The target is a type II toxin-antitoxin system RelE/ParE family toxin from Actinomyces.

Target sequence: MSAEIVYSTDALVDLDEAWDFTVETSGDPDLAFQQVDALLEAVEGTRSYPLAGSRLDVVVGTPTDSRYVVAGRLLAVYSIEEHFIRVDRIFDTRQDWVSVLVRRG

Starting binder sequence: SRSDELVIKIRQVINSAPADPKNRESAVKQLQEIKKALEEELEANKGDKELASLIARVINFAEKMIEYFKQKVKERKAEEALHN

Folding the sequences together gives this model.
């Protein structure tokens, strides 16, 4: 089974911000590319294996069917829908992303 | 929505370019077209500040990816010239 992948506008904005953060903190645009590429490949893997990502409910402590995949210092939160996978948010693992999700949600 | 469709197209372009170096020049052109369409969406939605702000940030991301792929094309051409 292979699913279509859809990035939300929020997820692309998140990725842009994570890219800027990586360039700012490392001074290395090549590192930013490597992190983005690794994350996009990890997300692509969910097309074939949607349940391979970690369960978000375990981490946030509230009911949700969302999952996440980690690639290096980035992670993507995604939801499995009937005909597609939606990437909802992208975070840097070093930030307190769990609090961001819980406070907003 | 139209902006969601444009986001999907950006993802498809980004995924195809690493697998085939010839696709990197095509990725630049496709992202430039997508960016133009996003700029039209931004103008059409100026009255919705929250949506306009989100569209503007996606435009910024598209511009970064355009410059990224331009650099990868440039690096490949320099490498080919060195080995010829």
């Amino acid at each position: 089974m292979s699913a279509e992948i859809v990035y939300s506008t929020d997820a692309l904005v998140d990725l842009d911000e994570a890219w800027d953060f990586t360039v700012e903190t490392s001074g290395d645009p090549d590192l930013a590319f490597q992190q983005v590429d690794a994350l996009l490949e990890a997300v692509e893997g969910t097309r074939s294996y949607p349940l391979a990502g970690s369960r978000l409910d375990v981490v946030v402590g509230t009911p949700t069917d969302s999952r996440y995949v980690v690639a290096g210092r980035l992670l993507a939160v995604y939801s499995i829908e009937e005909h597609f996978i939606r990437v909802d948010r992208i975070f840097d693992t070093r930030q307190d992303w769990v609090s961001v999700l819980v406070r907003r949600g | 929505s139209r902006s969601d469709e444009l986001v999907i197209k950006i993802r498809q372009v980004i995924n195809s370019a690493p697998a085939d170096p010839k696709n990197r020049e095509s990725a630049v052109k496709q992202l430039q077209e997508i960016k133009k369409a996003l700029e039209e969406e931004l103008e059409a939605n100026k009255g919705d500040k929250e949506l306009a702000s989100l569209i503007a940030r996606v435009i910024n991301f598209a511009e970064k990816m355009i410059e990224y792929f331009k650099q990868k094309v440039k690096e490949r051409k320099a490498e080919e010239a060195l080995h010829n």

All structures and binding outcomes here are computed predictions, with no experimental measurements behind them.

The first mutant, Lys64Glu in helix 3 of the binder, is predicted to impair binding relative to the starting design. Lys64 lies against target Asp16 and Trp19 and forms salt bridges with Asp16 and Asp20, whereas the mutant cannot be placed reliably on the target. A carboxylate facing two aspartates probably turns attraction into repulsion.

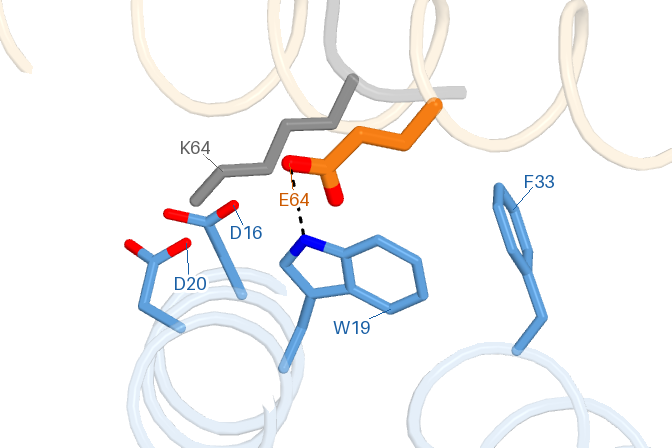
Lys64Glu is shown with the old side chain in gray, the new one in orange, and target Asp16, Trp19, Asp20 and Phe33 in blue. Throughout, dashed lines are the polar contacts of just the one model drawn; the description keeps to bonds found in a majority of the models.

Tyr68Leu, one turn along the same helix, underperforms the starting design in silico. Tyr68 rests against target Phe33, and with leucine the binding mode becomes uncertain. The smaller aliphatic side chain may be a poor replacement for contact between two aromatic rings.

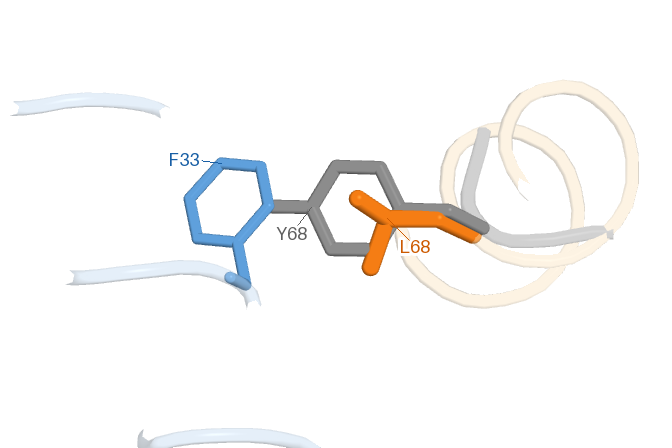
Tyr68Leu is overlaid on the earlier design's pose, beside target Phe33.

Lys64Val is predicted to impair binding. As with glutamate, no dependable model of the complex emerges. Because valine is uncharged, losing lysine's reach and its salt bridges to target Asp16 and Asp20 appears costly even without added repulsion.

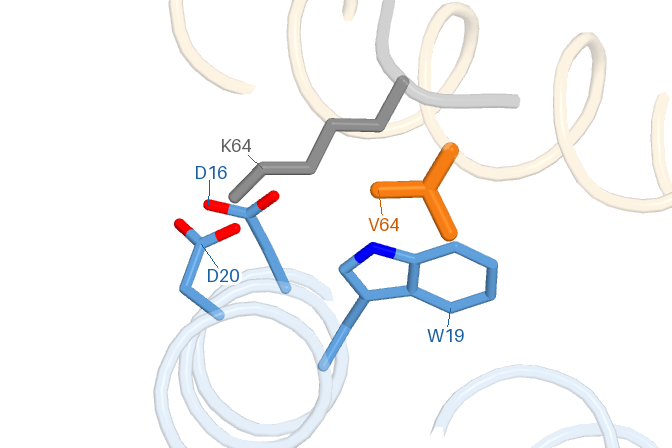
Lys64Val is shown with target Asp16, Trp19 and Asp20.

Arg57Lys, in helix 3, leaves predicted binding about the same and is not kept. Lysine retains arginine's contact with target Val13 but not its salt bridge to Glu17, and binder Asn60 loses its hydrogen bond to target Asp16. Keeping a positive charge near this acidic surface may be sufficient in this background.

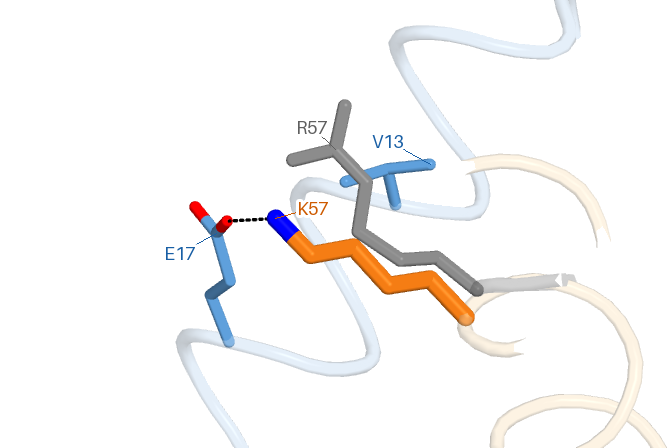
Arg57Lys is shown with target Val13 and Glu17.

Asn60Asp, also in helix 3, performs on a par with the starting design in silico. The hydrogen bond to target Asp16 gives way to simple packing, with the new carboxylate close to target Asp16 and Asp20. The contacts do not explain why these like charges are tolerated.

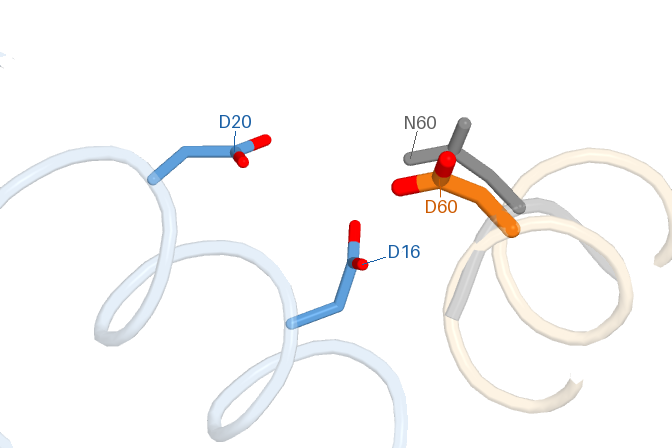
Asn60Asp appears alongside target Asp16 and Asp20.

Asn60Lys makes little difference to predicted binding, so the starting design remains the running best. Lysine only grazes target Asp16, where asparagine forms a hydrogen bond. The binder shifts, bringing its Met65, Phe69 and Lys72 into contact with target Trp19, Phe33 and Asp30, respectively, without a net benefit.

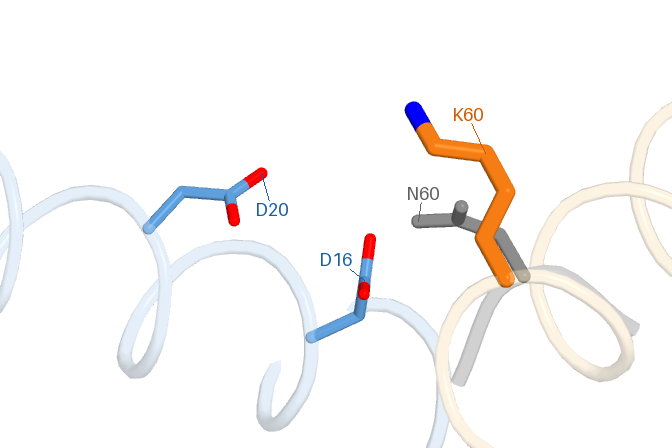
Asn60Lys appears alongside target Asp16 and Asp20.

Leu54Ala, in helix 3, is predicted to improve binding and becomes the running best. Leucine makes only marginal contact with target Thr9, while alanine settles against it in a shifted pose. Binder Met65 now meets target Trp19, and binder Tyr68 contacts target Pro29 and hydrogen bonds to Asp30, although binder Asn60 loses its hydrogen bond. The smaller side chain may let the helix seat more favorably.

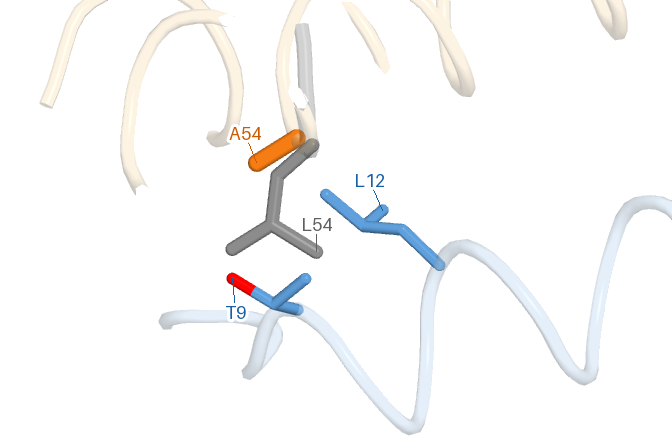
Leu54Ala is shown with target Thr9 and Leu12, with the old binder overlaid on the new pose.

Met65Ile, made in helix 3 of the Leu54Ala design, roughly matches the running best in silico and is not retained. Both side chains lie against target Trp19, suggesting that the indole accepts either a flexible or a branched hydrophobic partner.

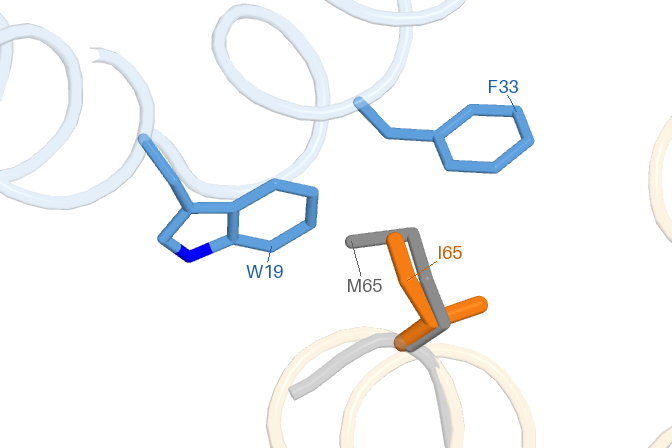
Met65Ile is shown with target Trp19 and Phe33.

Lys72Arg, farther along helix 3, is predicted to impair binding. Either residue forms a salt bridge with target Asp30, but the mutant loses the distant contact between binder Ala54 and target Thr9. The local contacts offer no clear explanation.

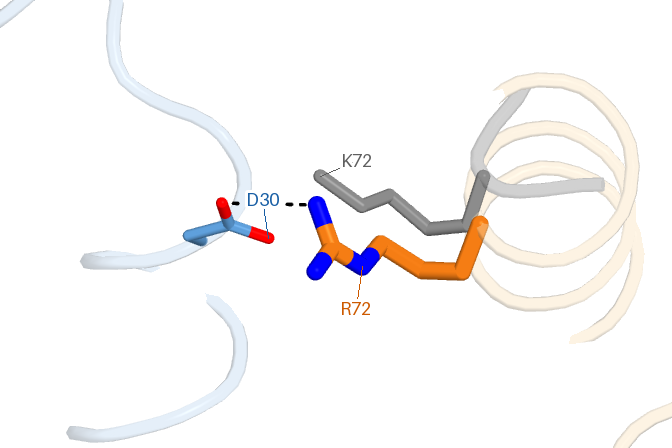
Lys72Arg appears beside target Asp30.

Asn60Tyr underperforms the running best in silico. Asn60 hardly reaches target Asp16 in this background, whereas tyrosine hydrogen bonds to it and contacts Leu15. However, the binder moves, its Arg57 loses a salt bridge to target Asp16, and its Ala54 and Tyr68 separate from target Thr9 and Trp19, respectively. Accommodating the bulky ring seems to cost more than it adds.

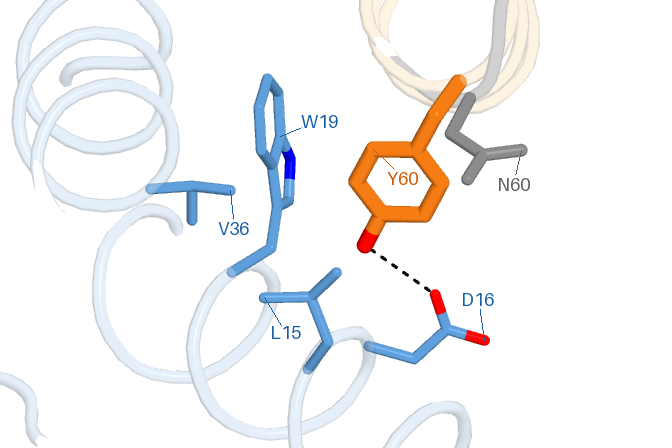
Asn60Tyr is shown with target Leu15, Asp16, Trp19 and Val36, with the old binder overlaid on the new pose.

Phe69Tyr, in helix 3, is predicted to impair binding. Both rings sit against target Phe33, so the contacts alone do not account for the result. One possibility is that the added hydroxyl is unfavorable in a nonpolar setting.

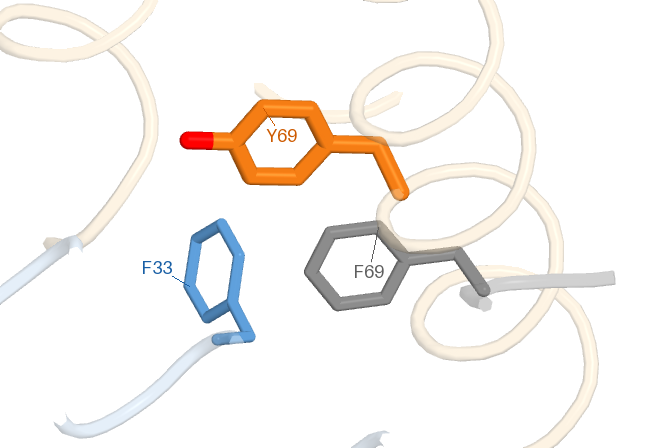
Phe69Tyr is shown with target Phe33.

Arg11Val, in helix 1, is predicted to improve binding greatly and joins Leu54Ala in the running best. Arg11 touches target Tyr7 in the starting design but has no consistent partner after Leu54Ala. Valine nestles against target Tyr7 and Leu40, a hydrophobic patch that probably suits a compact nonpolar residue better than a long charged one. Binder Ile8, Asn15 and Arg57 also gain packing with target Val6, Leu40 and Glu17, respectively, while binder Ala54 leaves target Thr9.

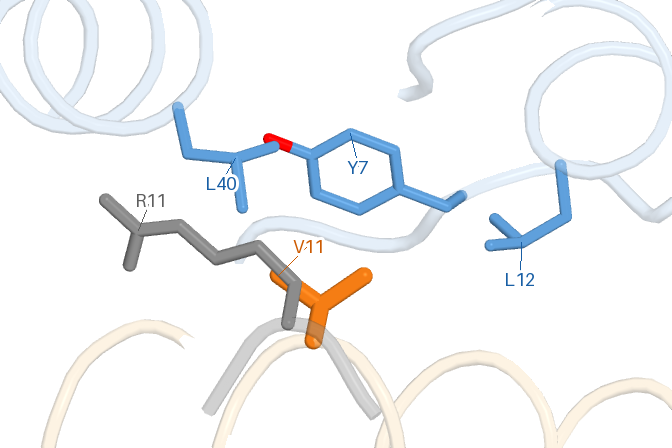
Arg11Val is shown with target Tyr7, Leu12 and Leu40, with the old binder overlaid on the new pose.

Against this double mutant, Phe69Asn underperforms in silico. Asparagine only brushes target Phe33, and binder Val58 loses contact with target Leu12. A short polar amide apparently cannot supply the packing surface of the phenyl ring.

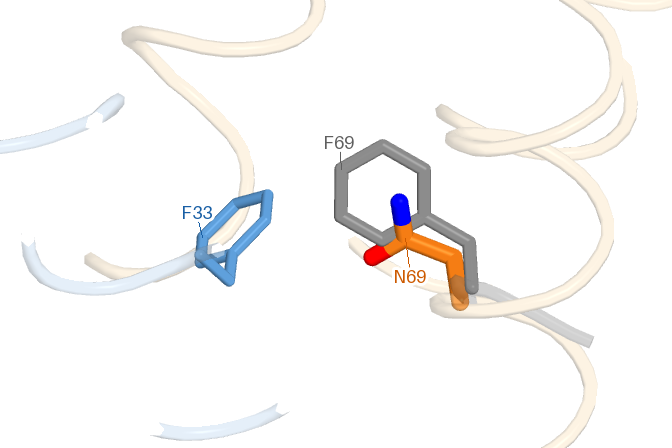
Phe69Asn appears beside target Phe33.

Arg57Trp is predicted to impair binding. In the running best, Arg57 lies along target Val13 and Glu17 and forms salt bridges with Asp16 and Glu17. Tryptophan contacts Val13 and Asp16 but cannot pair with the charges. The pose also changes, pulling binder Val7, Ile8 and Asn15 away from target Leu12, Val6 and Leu40, so both lost charge and added bulk may contribute.

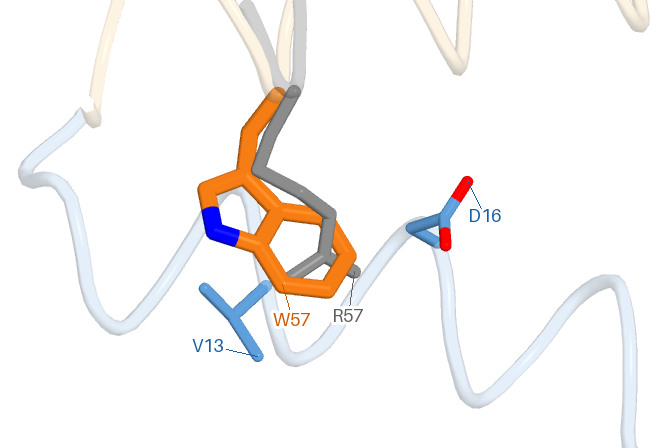
Arg57Trp is shown with target Val13 and Asp16, with the old binder overlaid on the new pose.

Arg57Met underperforms the running best in silico. Methionine preserves the contact with target Val13, and binder Val58 gains one with target Thr9, but both salt bridges disappear. Together with the tryptophan result and the earlier tolerance of lysine, this suggests that position 57 needs a positive charge as well as packing.

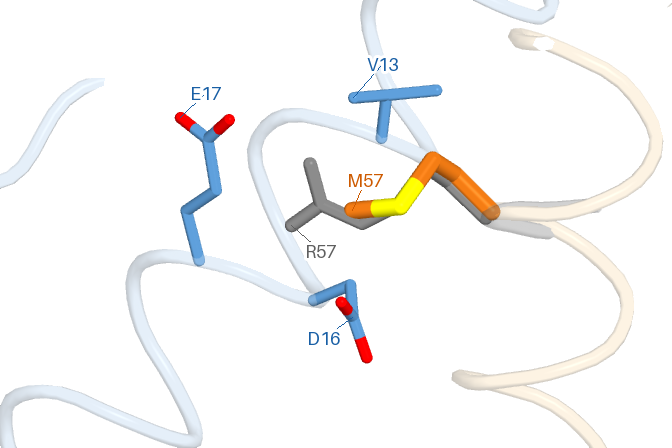
Arg57Met is shown with target Val13, Asp16 and Glu17.

Pro18Arg, in helix 1, outperforms the running best in silico and is carried forward. Proline contacts target Phe33, whereas arginine extends across target Asp37, Leu40 and Glu41, forming salt bridges with both acids and a hydrogen bond to the Leu40 backbone. This charge pairing plausibly drives the gain. Elsewhere, binder Asp4 and Val7 engage target Thr9, binder Val11 trades target Leu40 for Leu12, and binder Ile14 loses target Phe33 and Leu40.

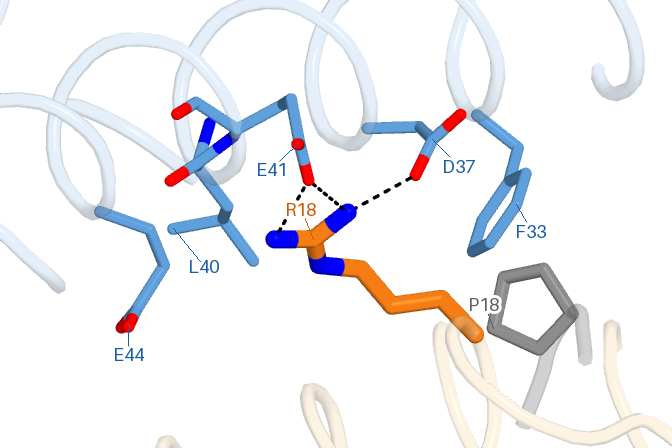
Pro18Arg is shown with target Phe33, Asp37, Leu40, Glu41 and Glu44.

Arg18Tyr is predicted to impair binding severely. Tyrosine lies against target Tyr7, Leu40 and Glu44, giving up arginine's salt bridges and backbone hydrogen bond. The binder shifts, and its Asp4 and Val7 lose their hold on target Thr9, with Val7 also leaving target Tyr7. New contacts from binder Phe61 and Tyr68 to target Leu12 and Asp37 do not compensate, consistent with a preference for positive charge at position 18.

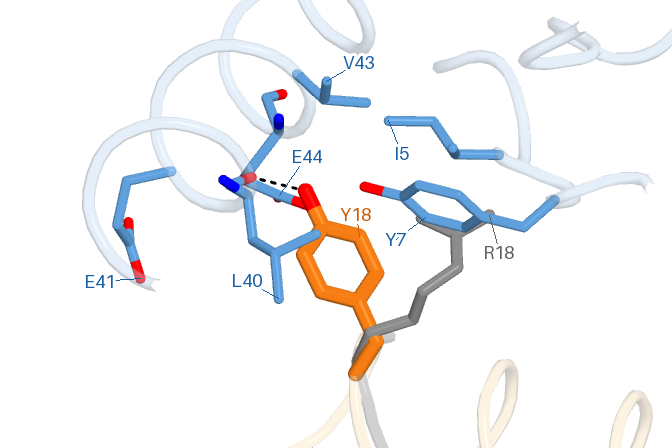
Arg18Tyr is shown with target residues including Tyr7, Leu40, Glu41 and Glu44, with the old binder overlaid on the new pose.

Phe69Val underperforms in silico. Unlike phenylalanine, valine keeps no stable contact with target Phe33, and neighboring binder Tyr68 loses its packing with target Trp19 and its hydrogen bond to Asp30. Binder Asn15 and Phe61 gain packing with target Glu44 and Leu12, but valine is probably too short to replace the ring.

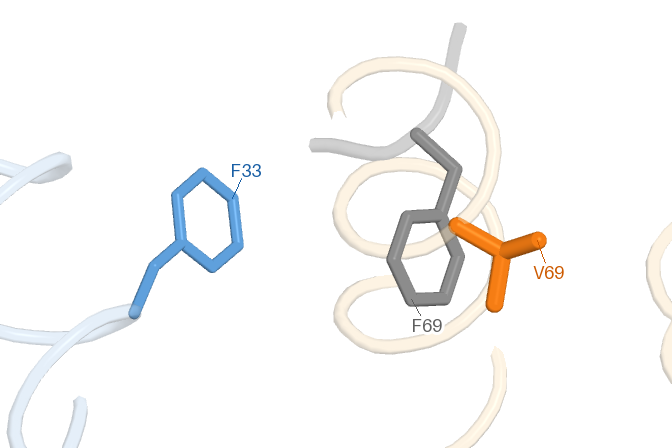
Phe69Val is shown with target Phe33.

The best design overall is Arg11Val+Pro18Arg+Leu54Ala, which far outperforms the starting design in silico and has a confidently modelled interface.

Final binder sequence: SRSDELVIKIVQVINSARADPKNRESAVKQLQEIKKALEEELEANKGDKELASAIARVINFAEKMIEYFKQKVKERKAEEALHN

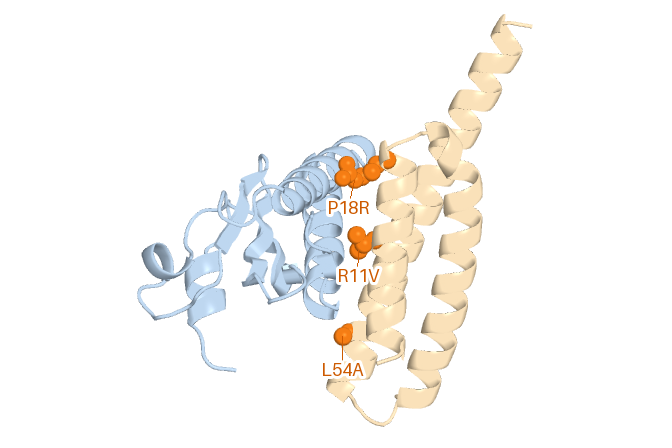
The whole final complex is shown with the target in pale blue, the binder in pale orange and the side chains that differ from the start as orange spheres.

The predictions favor a binder that covers this target's hydrophobic residues with two helices and meets its acidic patches with long, positive side chains. On helix 1, they favor a compact nonpolar residue at position 11 against target Tyr7 and Leu12, supported by binder Val7, Ile8 and Ile10, and arginine at 18 facing target Asp37 and Glu41. On helix 3, they favor a positive residue at 57 and lysine at 64 opposite the target's Asp16, Glu17 and Asp20 cluster, with lysine at 72 for target Asp30.

Binder Phe61 covers target Leu15 and Val36 in the model, while methionine or isoleucine at 65, tyrosine at 68 and phenylalanine at 69 suit the surface formed by target Trp19 and Phe33. Alanine is preferred to leucine at 54, even without a lasting contact of its own. The predictions argue against removing the positive charge at 18, 57 or 64, replacing the aromatic residues at 68 or 69, and introducing tyrosine at 60 or arginine at 72.